Q: The target is a SnoaL-like domain-containing protein from Actinomycetota: MTDAPPISSLPAPVRASIEATNAGDLAAFLATFTPDGAVDDWGRTFTGREPIAAWSDAEYIGKNMTLEVLSAEFPDVRTVVVKASVGGDGFNGPSTFTYRIDGDEGAAVTLMQIRE

The starting binder is a nanobody: EVQLVESGGGLVQPGGSLRLSCAASGFTLSDYSTSWVRQAPGKGLEWIGRIIREGTPAYNPSLKSLVTISRDNSKNTLYLQMNSLRAEDTATYYCAKVKVEGLLAGANLEYLDYWGQGTTVTVSS

Structure prediction before any mutation:
Amino acid sequence: MTDAPPISSLPAPVRASIEATNAGDLAAFLATFTPDGAVDDWGRTFTGREPIAAWSDAEYIGKNMTLEVLSAEFPDVRTVVVKASVGGDGFNGPSTFTYRIDGDEGAAVTLMQIRE
Amino acid sequence: EVQLVESGGGLVQPGGSLRLSCAASGFTLSDYSTSWVRQAPGKGLEWIGRIIREGTPAYNPSLKSLVTISRDNSKNTLYLQMNSLRAEDTATYYCAKVKVEGLLAGANLEYLDYWGQGTTVTVSS
């Protein structure tokens, strides 16, 4: 088991997603997704940038969520599993963020899945 | 019928410790996240922390040095251990079942559907 990887070692769209989150930058966060990309928050799915923005305003960036990467795994070339220590307004604890990425034309996130 | 019943409140001296219990019936605690919330006299509700289905707790950052949440699945009972109590910890303490799971898992009070009646803790010398 390796130490926590530097954020720079993550695929570009995943790094951008985490950086945008930590900067509180909704526009940058949304830009990391494909147009039909989705967030899956414990089974609640928000597909497309408008539903993701609404969820983020209510429960994510709007709550000043911050992510500190604890570990990353790469089960395949399109999947990054990030365990993070999550901070923010009214929440402090670990969560697992599984990103599906499109490796084609500039690599974007098709799904950000949040679980325990 | 879903019910949550808090117990273990009472009078405690400053610096003391107390463990509260929350007995659940009508549902299995390990199937849902469950929160502890408190309300000091004349104040609003304050989220203390929650425990998720898997058993990992999370806490309000301002309270995490004071409290520990645990669950005994065999007794279907949730616990709140409080240490180094001060007068400002005087409150009615509630447990509540999470209705809407997610990253905020019980920290958003709008996502709680069943509440106990509360147990009162008074910290006084």

Where do they meet?

A: The nanobody covers a patch of strands and loops, plus a bit of helix. Its CDR2 lies against target W42, N92 and E116, and framework W47 against target G90. CDR3 reaches the target's D41, W42, R44 and E59, and sets the leucines L103 and L104 among target Y60, K63, M65, F91 and I114. Numbering is sequential along each chain, with no antibody scheme. All structures and binding effects here are computed predictions rather than measurements.

Q: What does I52T do in the binder's CDR2?

A: It improves predicted binding, and this mutant becomes the running best. Isoleucine only rests against target E116, whereas threonine also hydrogen-bonds to it and touches target W42. A small side chain with a hydroxyl probably suits the carboxylate better than a hydrocarbon does. Nearby, binder E54 gains contact with E116, binder T56 hydrogen-bonds to it, and binder Y59 forms a backbone-to-backbone hydrogen bond with target N92.

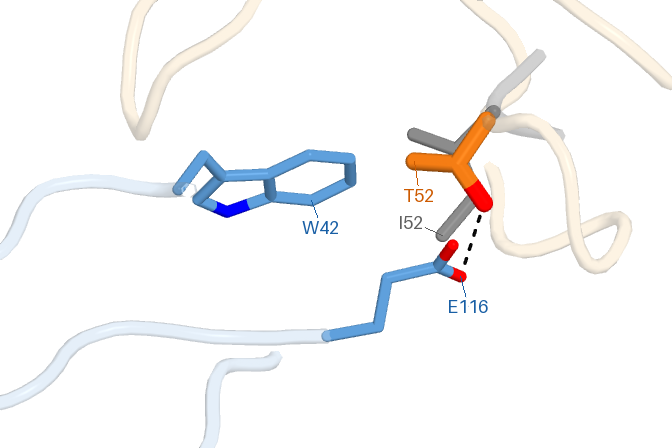
I52T beside target W42 and E116, with the old side chain in gray, the new one in orange and target residues in blue. Only one of the repeated predictions is pictured each time, with dashes for its possible hydrogen bonds; the description keeps to bonds found in a majority of the models.

Q: How about E101Q, in CDR3?

A: That mutant ranks far lower than the running best. The glutamate lies against target W42 and has a backbone hydrogen bond to target R44, but with glutamine no reliable binding pose emerges. The two side chains are nearly the same shape, which suggests that the negative charge matters, perhaps because the arginine is close.

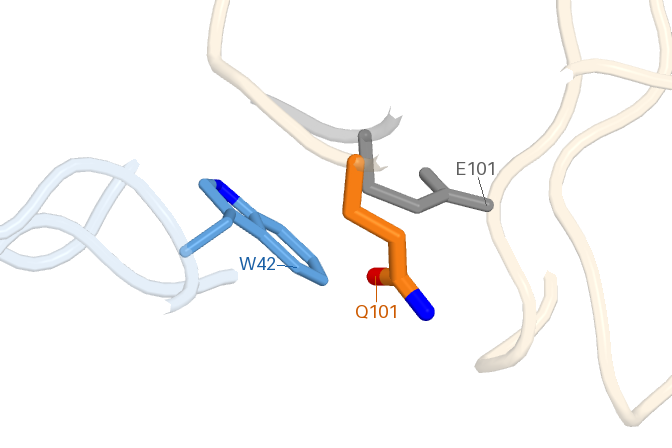
E101Q shown with target W42.

Q: And R50V, in CDR2?

A: Predicted binding is sharply reduced. The arginine only grazes target F91, yet the valine mutant cannot be placed on the target with confidence. So light a contact does not explain so large a loss.

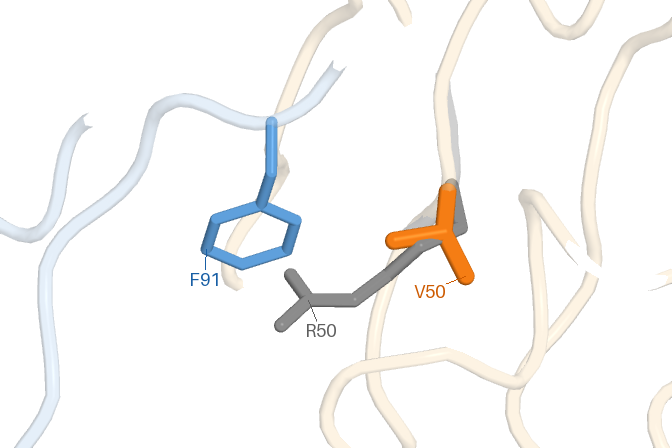
R50V laid onto the earlier design's pose, next to target F91.

Q: What happens with T52K?

A: It is expected to be a much weaker binder. Threonine fits against target W42 and E116 and hydrogen-bonds to the latter, while lysine leaves the complex uncertain. A positive charge might seem a natural partner for glutamate, but the position appears to prefer a short polar group to a long one.

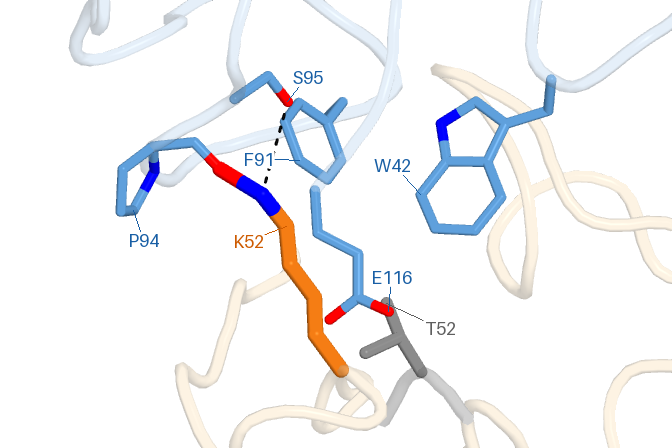
T52K among target W42, F91, P94, S95 and E116.

Q: How does S33A, in CDR1, compare?

A: It scores far below the running best. Serine makes only a glancing contact with target W42, and the alanine mutant has no dependable pose. The mutation removes just a hydroxyl, and the contacts give no clear reason why that costs so much.

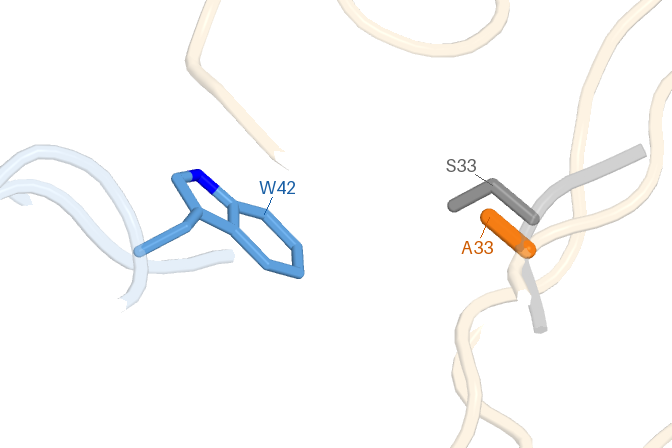
S33A next to target W42.

Q: What about G102I, in CDR3?

A: This mutation is expected to hurt badly. Glycine skims target D41, W42 and R44, and with isoleucine the binder finds no convincing placement. There may be no room for a branched side chain, or the loop may need a backbone shape that glycine adopts more easily.

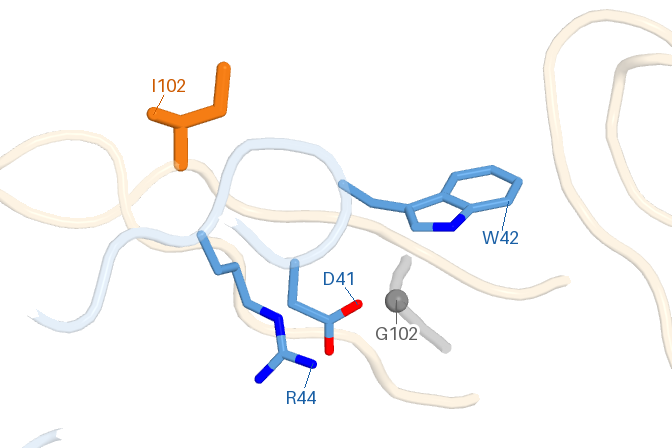
G102I overlaid on the earlier design's pose, with target D41, W42 and R44.

Q: And its neighbor, with L103Y?

A: Predicted binding is greatly reduced. In the running best, this leucine nestles against target Y60, M65 and I114 and makes a backbone hydrogen bond to target D41. The tyrosine mutant yields no trustworthy complex. That largely hydrophobic patch probably accommodates leucine better than a larger, rigid ring with a polar tip.

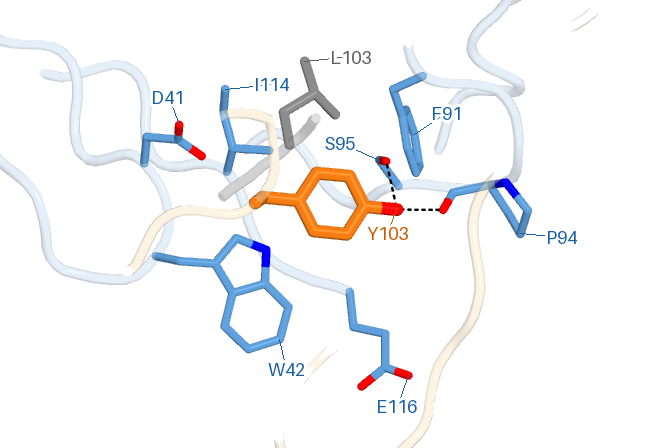
L103Y with target D41, W42, F91, P94, S95, I114 and E116.

Q: Where does E101L rank?

A: Far lower than the running best. Leucine could in principle cover target W42 as the glutamate does, but the binder's position becomes uncertain. Since glutamine also fares poorly, the likely lesson is that neither a neutral polar group nor a greasy one replaces the acid near target R44.

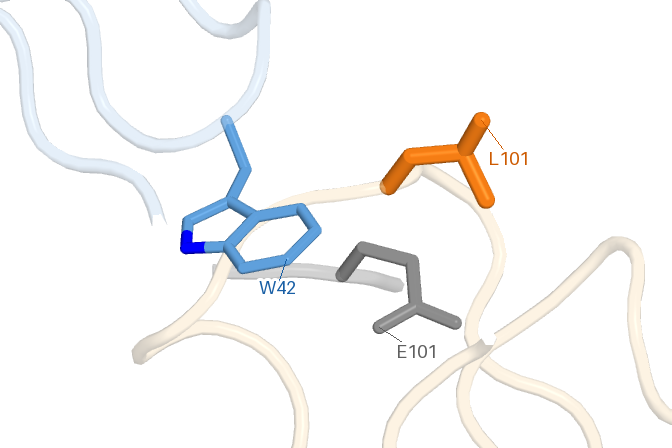
E101L beside target W42.

Q: What is the effect of A58F, in CDR2?

A: The mutant is expected to bind much more weakly. Alanine sits against target F91, and phenylalanine leaves no well-defined pose. Two aromatic rings can pair well given space, but here the chains may approach too closely for much more than a methyl group.

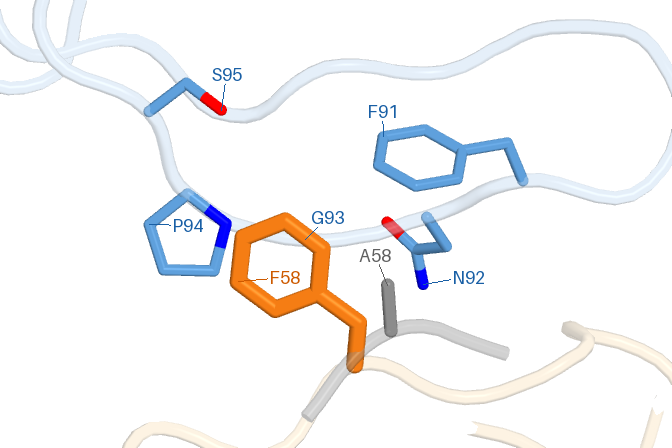
A58F alongside target F91, N92, G93, P94 and S95.

Q: How does L104K fare in CDR3?

A: It scores below the running best. Leucine touches target E59, K63, M65 and F91, of which lysine keeps only M65 and F91. Binder L103 picks up target V86, but binder K64 and Y111 lose their packing against target N92 and E59, respectively. The lysine forms no salt bridge with E59, and its charge may sit poorly by the hydrophobic residues and target K63.

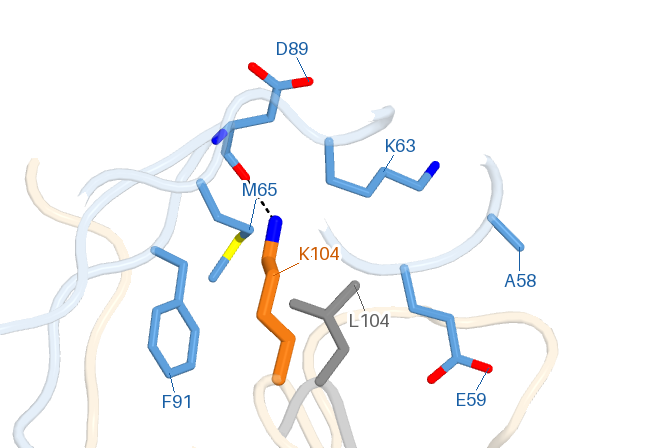
L104K with the target's A58, E59, K63, M65, D89 and F91.

Q: What about E54G, in CDR2?

A: It ranks higher, so it joins I52T in the running best. The binder's glutamate touches target E116, bringing two negative charges close together. Glycine gives up that packing but keeps the backbone hydrogen bond to E116, so relief of repulsion is a plausible source of the gain. Elsewhere, binder R50 settles against target F91 and binder L103 against target V86, while binder Y111 loses contact with target E59.

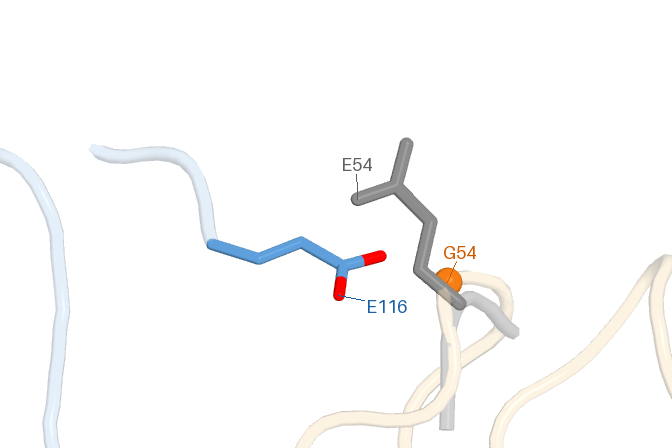
E54G next to target E116.

Q: And G54Y at that same position?

A: Predicted binding is reduced by a wide margin. Tyrosine leans on target W42 and E116, but the backbone hydrogen bond from position 54 to E116 disappears. Binder T56 gains packing and a backbone hydrogen bond with E116, and binder L103 loses target M65. Being uncharged is evidently not enough, and the bulky ring may shift the loop in a way the added contacts cannot repay.

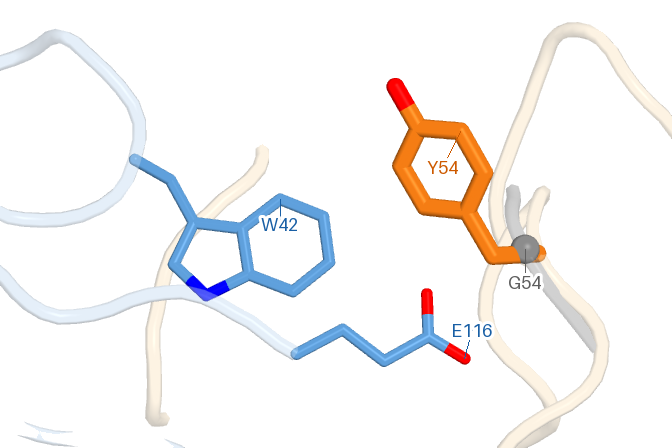
G54Y with target W42 and E116.

Q: What does G102M do?

A: It scores far below the running best. Where glycine passes lightly over target D41, W42 and R44, methionine gives no credible docked arrangement. Methionine is flexible and unbranched, so isoleucine's branching is unlikely to be the whole problem at this position.

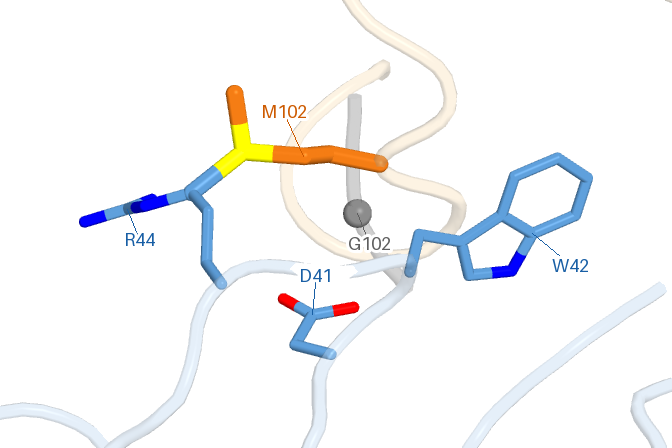
G102M near target D41, W42 and R44.

Q: And G102W?

A: This too is expected to be a far weaker binder. With the largest side chain in place of glycine, how the loop meets target D41, W42 and R44 is unresolved. Branched, flexible and aromatic replacements all rank poorly, pointing to tight space or a backbone requirement, though none of them tests a small side chain.

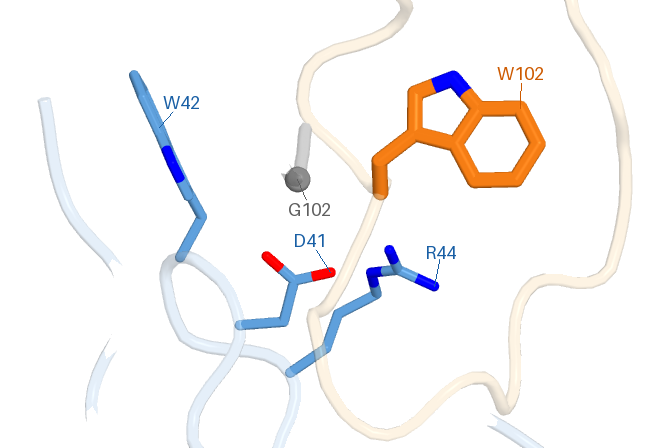
G102W placed on the earlier design's pose, with target D41, W42 and R44.

Q: How does S33F turn out?

A: It is expected to help, and it is carried forward with I52T and E54G. In the design it is made from, serine has no consistent contact with the target, while phenylalanine reaches target W42. An aromatic ring against the tryptophan's broad surface probably supplies the benefit. Other contacts shift as well: binder L103 trades target M65 for F91, and binder T52 and E101 lose their packing against target E116 and W42, respectively. The poor showing of alanine here is thus no guide to a larger residue.

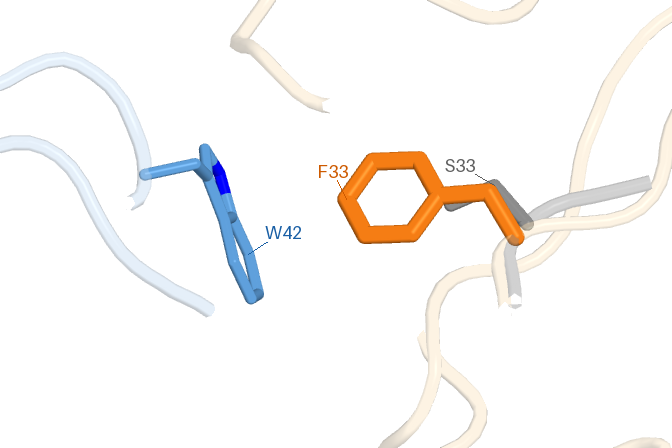
S33F beside target W42.

Q: What happens with A58Y?

A: The mutant ranks much lower than the running best. Tyrosine keeps alanine's contact with target F91 and adds a hydrogen bond to the backbone of target P94. However, binder Y59 and K64 both lose their hydrogen bonds to target N92, and binder P61 comes away from F91. Together with A58F, this suggests that a ring here pries the neighboring stretch of binder off the target.

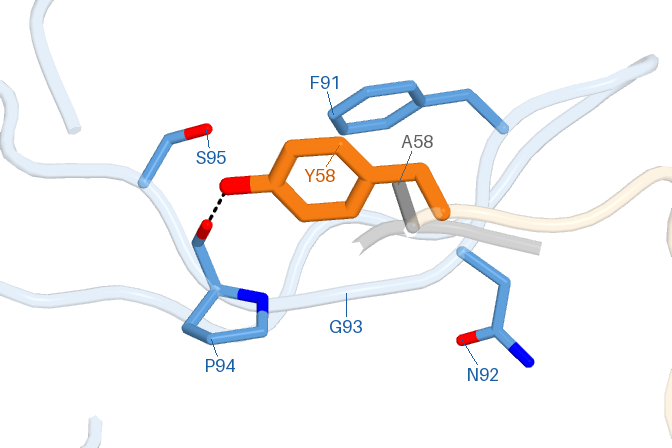
A58Y with target F91, N92, G93, P94 and S95.

Q: What about E101D?

A: Predicted binding is improved, and the mutation enters the running best. Aspartate retains the backbone hydrogen bond to target R44 and restores the contact with target W42 that glutamate lacks once S33F is present, although binder V100 no longer rests on R44. Unlike glutamine and leucine, it preserves the negative charge, and its shorter reach may fit better beside the tryptophan.

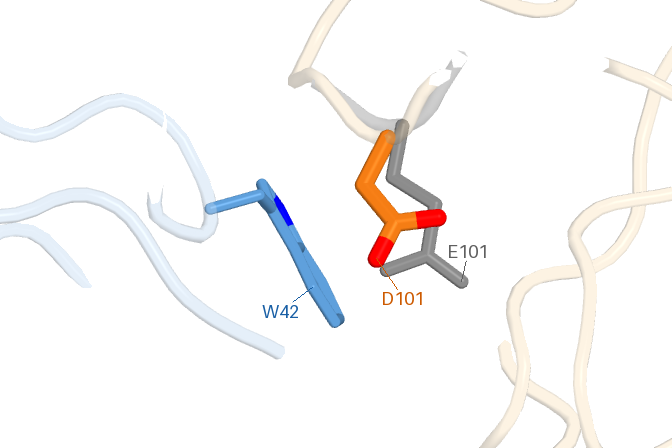
E101D next to target W42.

Q: And Y59Q, in CDR2?

A: Predicted binding is essentially unchanged, so the running best keeps tyrosine. Both residues make the same backbone-to-backbone hydrogen bond with target N92. That bond uses no side-chain atoms, which probably explains why the swap is tolerated.

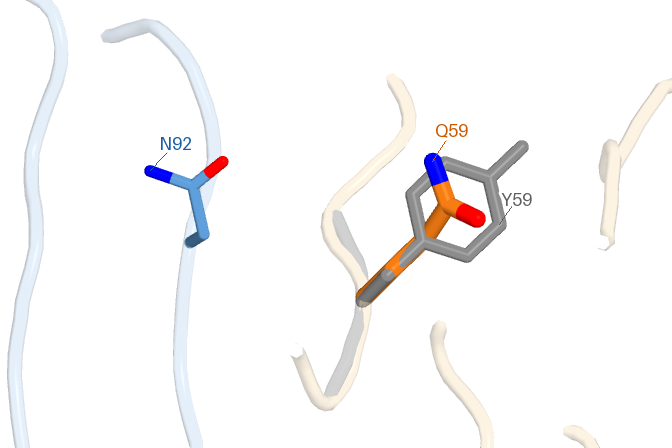
Y59Q shown with target N92.

Q: Which design ranks highest overall?

A: The one carrying S33F, I52T, E54G and E101D. It scores far above the starting nanobody, and its interface is predicted with confidence.

Its sequence is: EVQLVESGGGLVQPGGSLRLSCAASGFTLSDYFTSWVRQAPGKGLEWIGRITRGGTPAYNPSLKSLVTISRDNSKNTLYLQMNSLRAEDTATYYCAKVKVDGLLAGANLEYLDYWGQGTTVTVSS

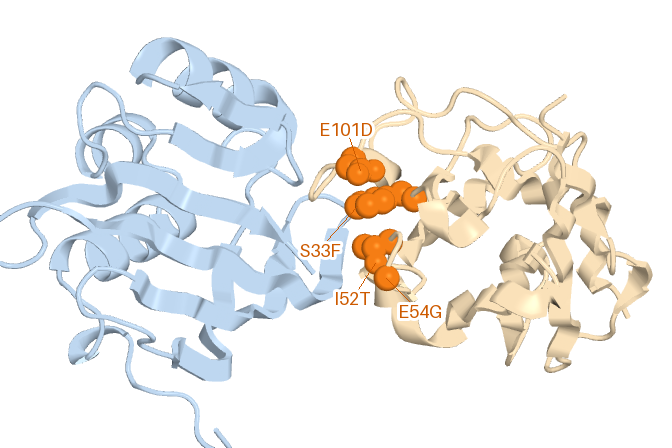
The whole final complex, with the target in pale blue, the binder in pale orange and the side chains that differ from the start as orange spheres.

Q: So what does this target want from a binder?

A: The predictions favor surrounding target W42 with an aromatic residue at binder position 33, along with T52, R53 and D101. At 101 they prefer an acid, aspartate over glutamate, with a backbone hydrogen bond to target R44. Around target E116 they favor small, neutral hydrogen-bonding partners: binder T52, T56 and the backbone of G54.

The hydrophobic surface at target M65, F91 and I114 suits the binder's leucines at 103 and 104, with L103 also making a backbone hydrogen bond to target D41. Binder W47, R50, A58 and P61 gather around F91, while binder K64 and the backbone of position 59 hold target N92.

The predictions argue against bulky side chains at binder positions 54, 58 and 102, an acid at 54, lysine at 52 or 104, tyrosine at 103, and removing the charge at 101. They also favor caution with residues that seem to do little, since replacing a lightly touching one such as binder R50 or G102 can sharply reduce predicted binding.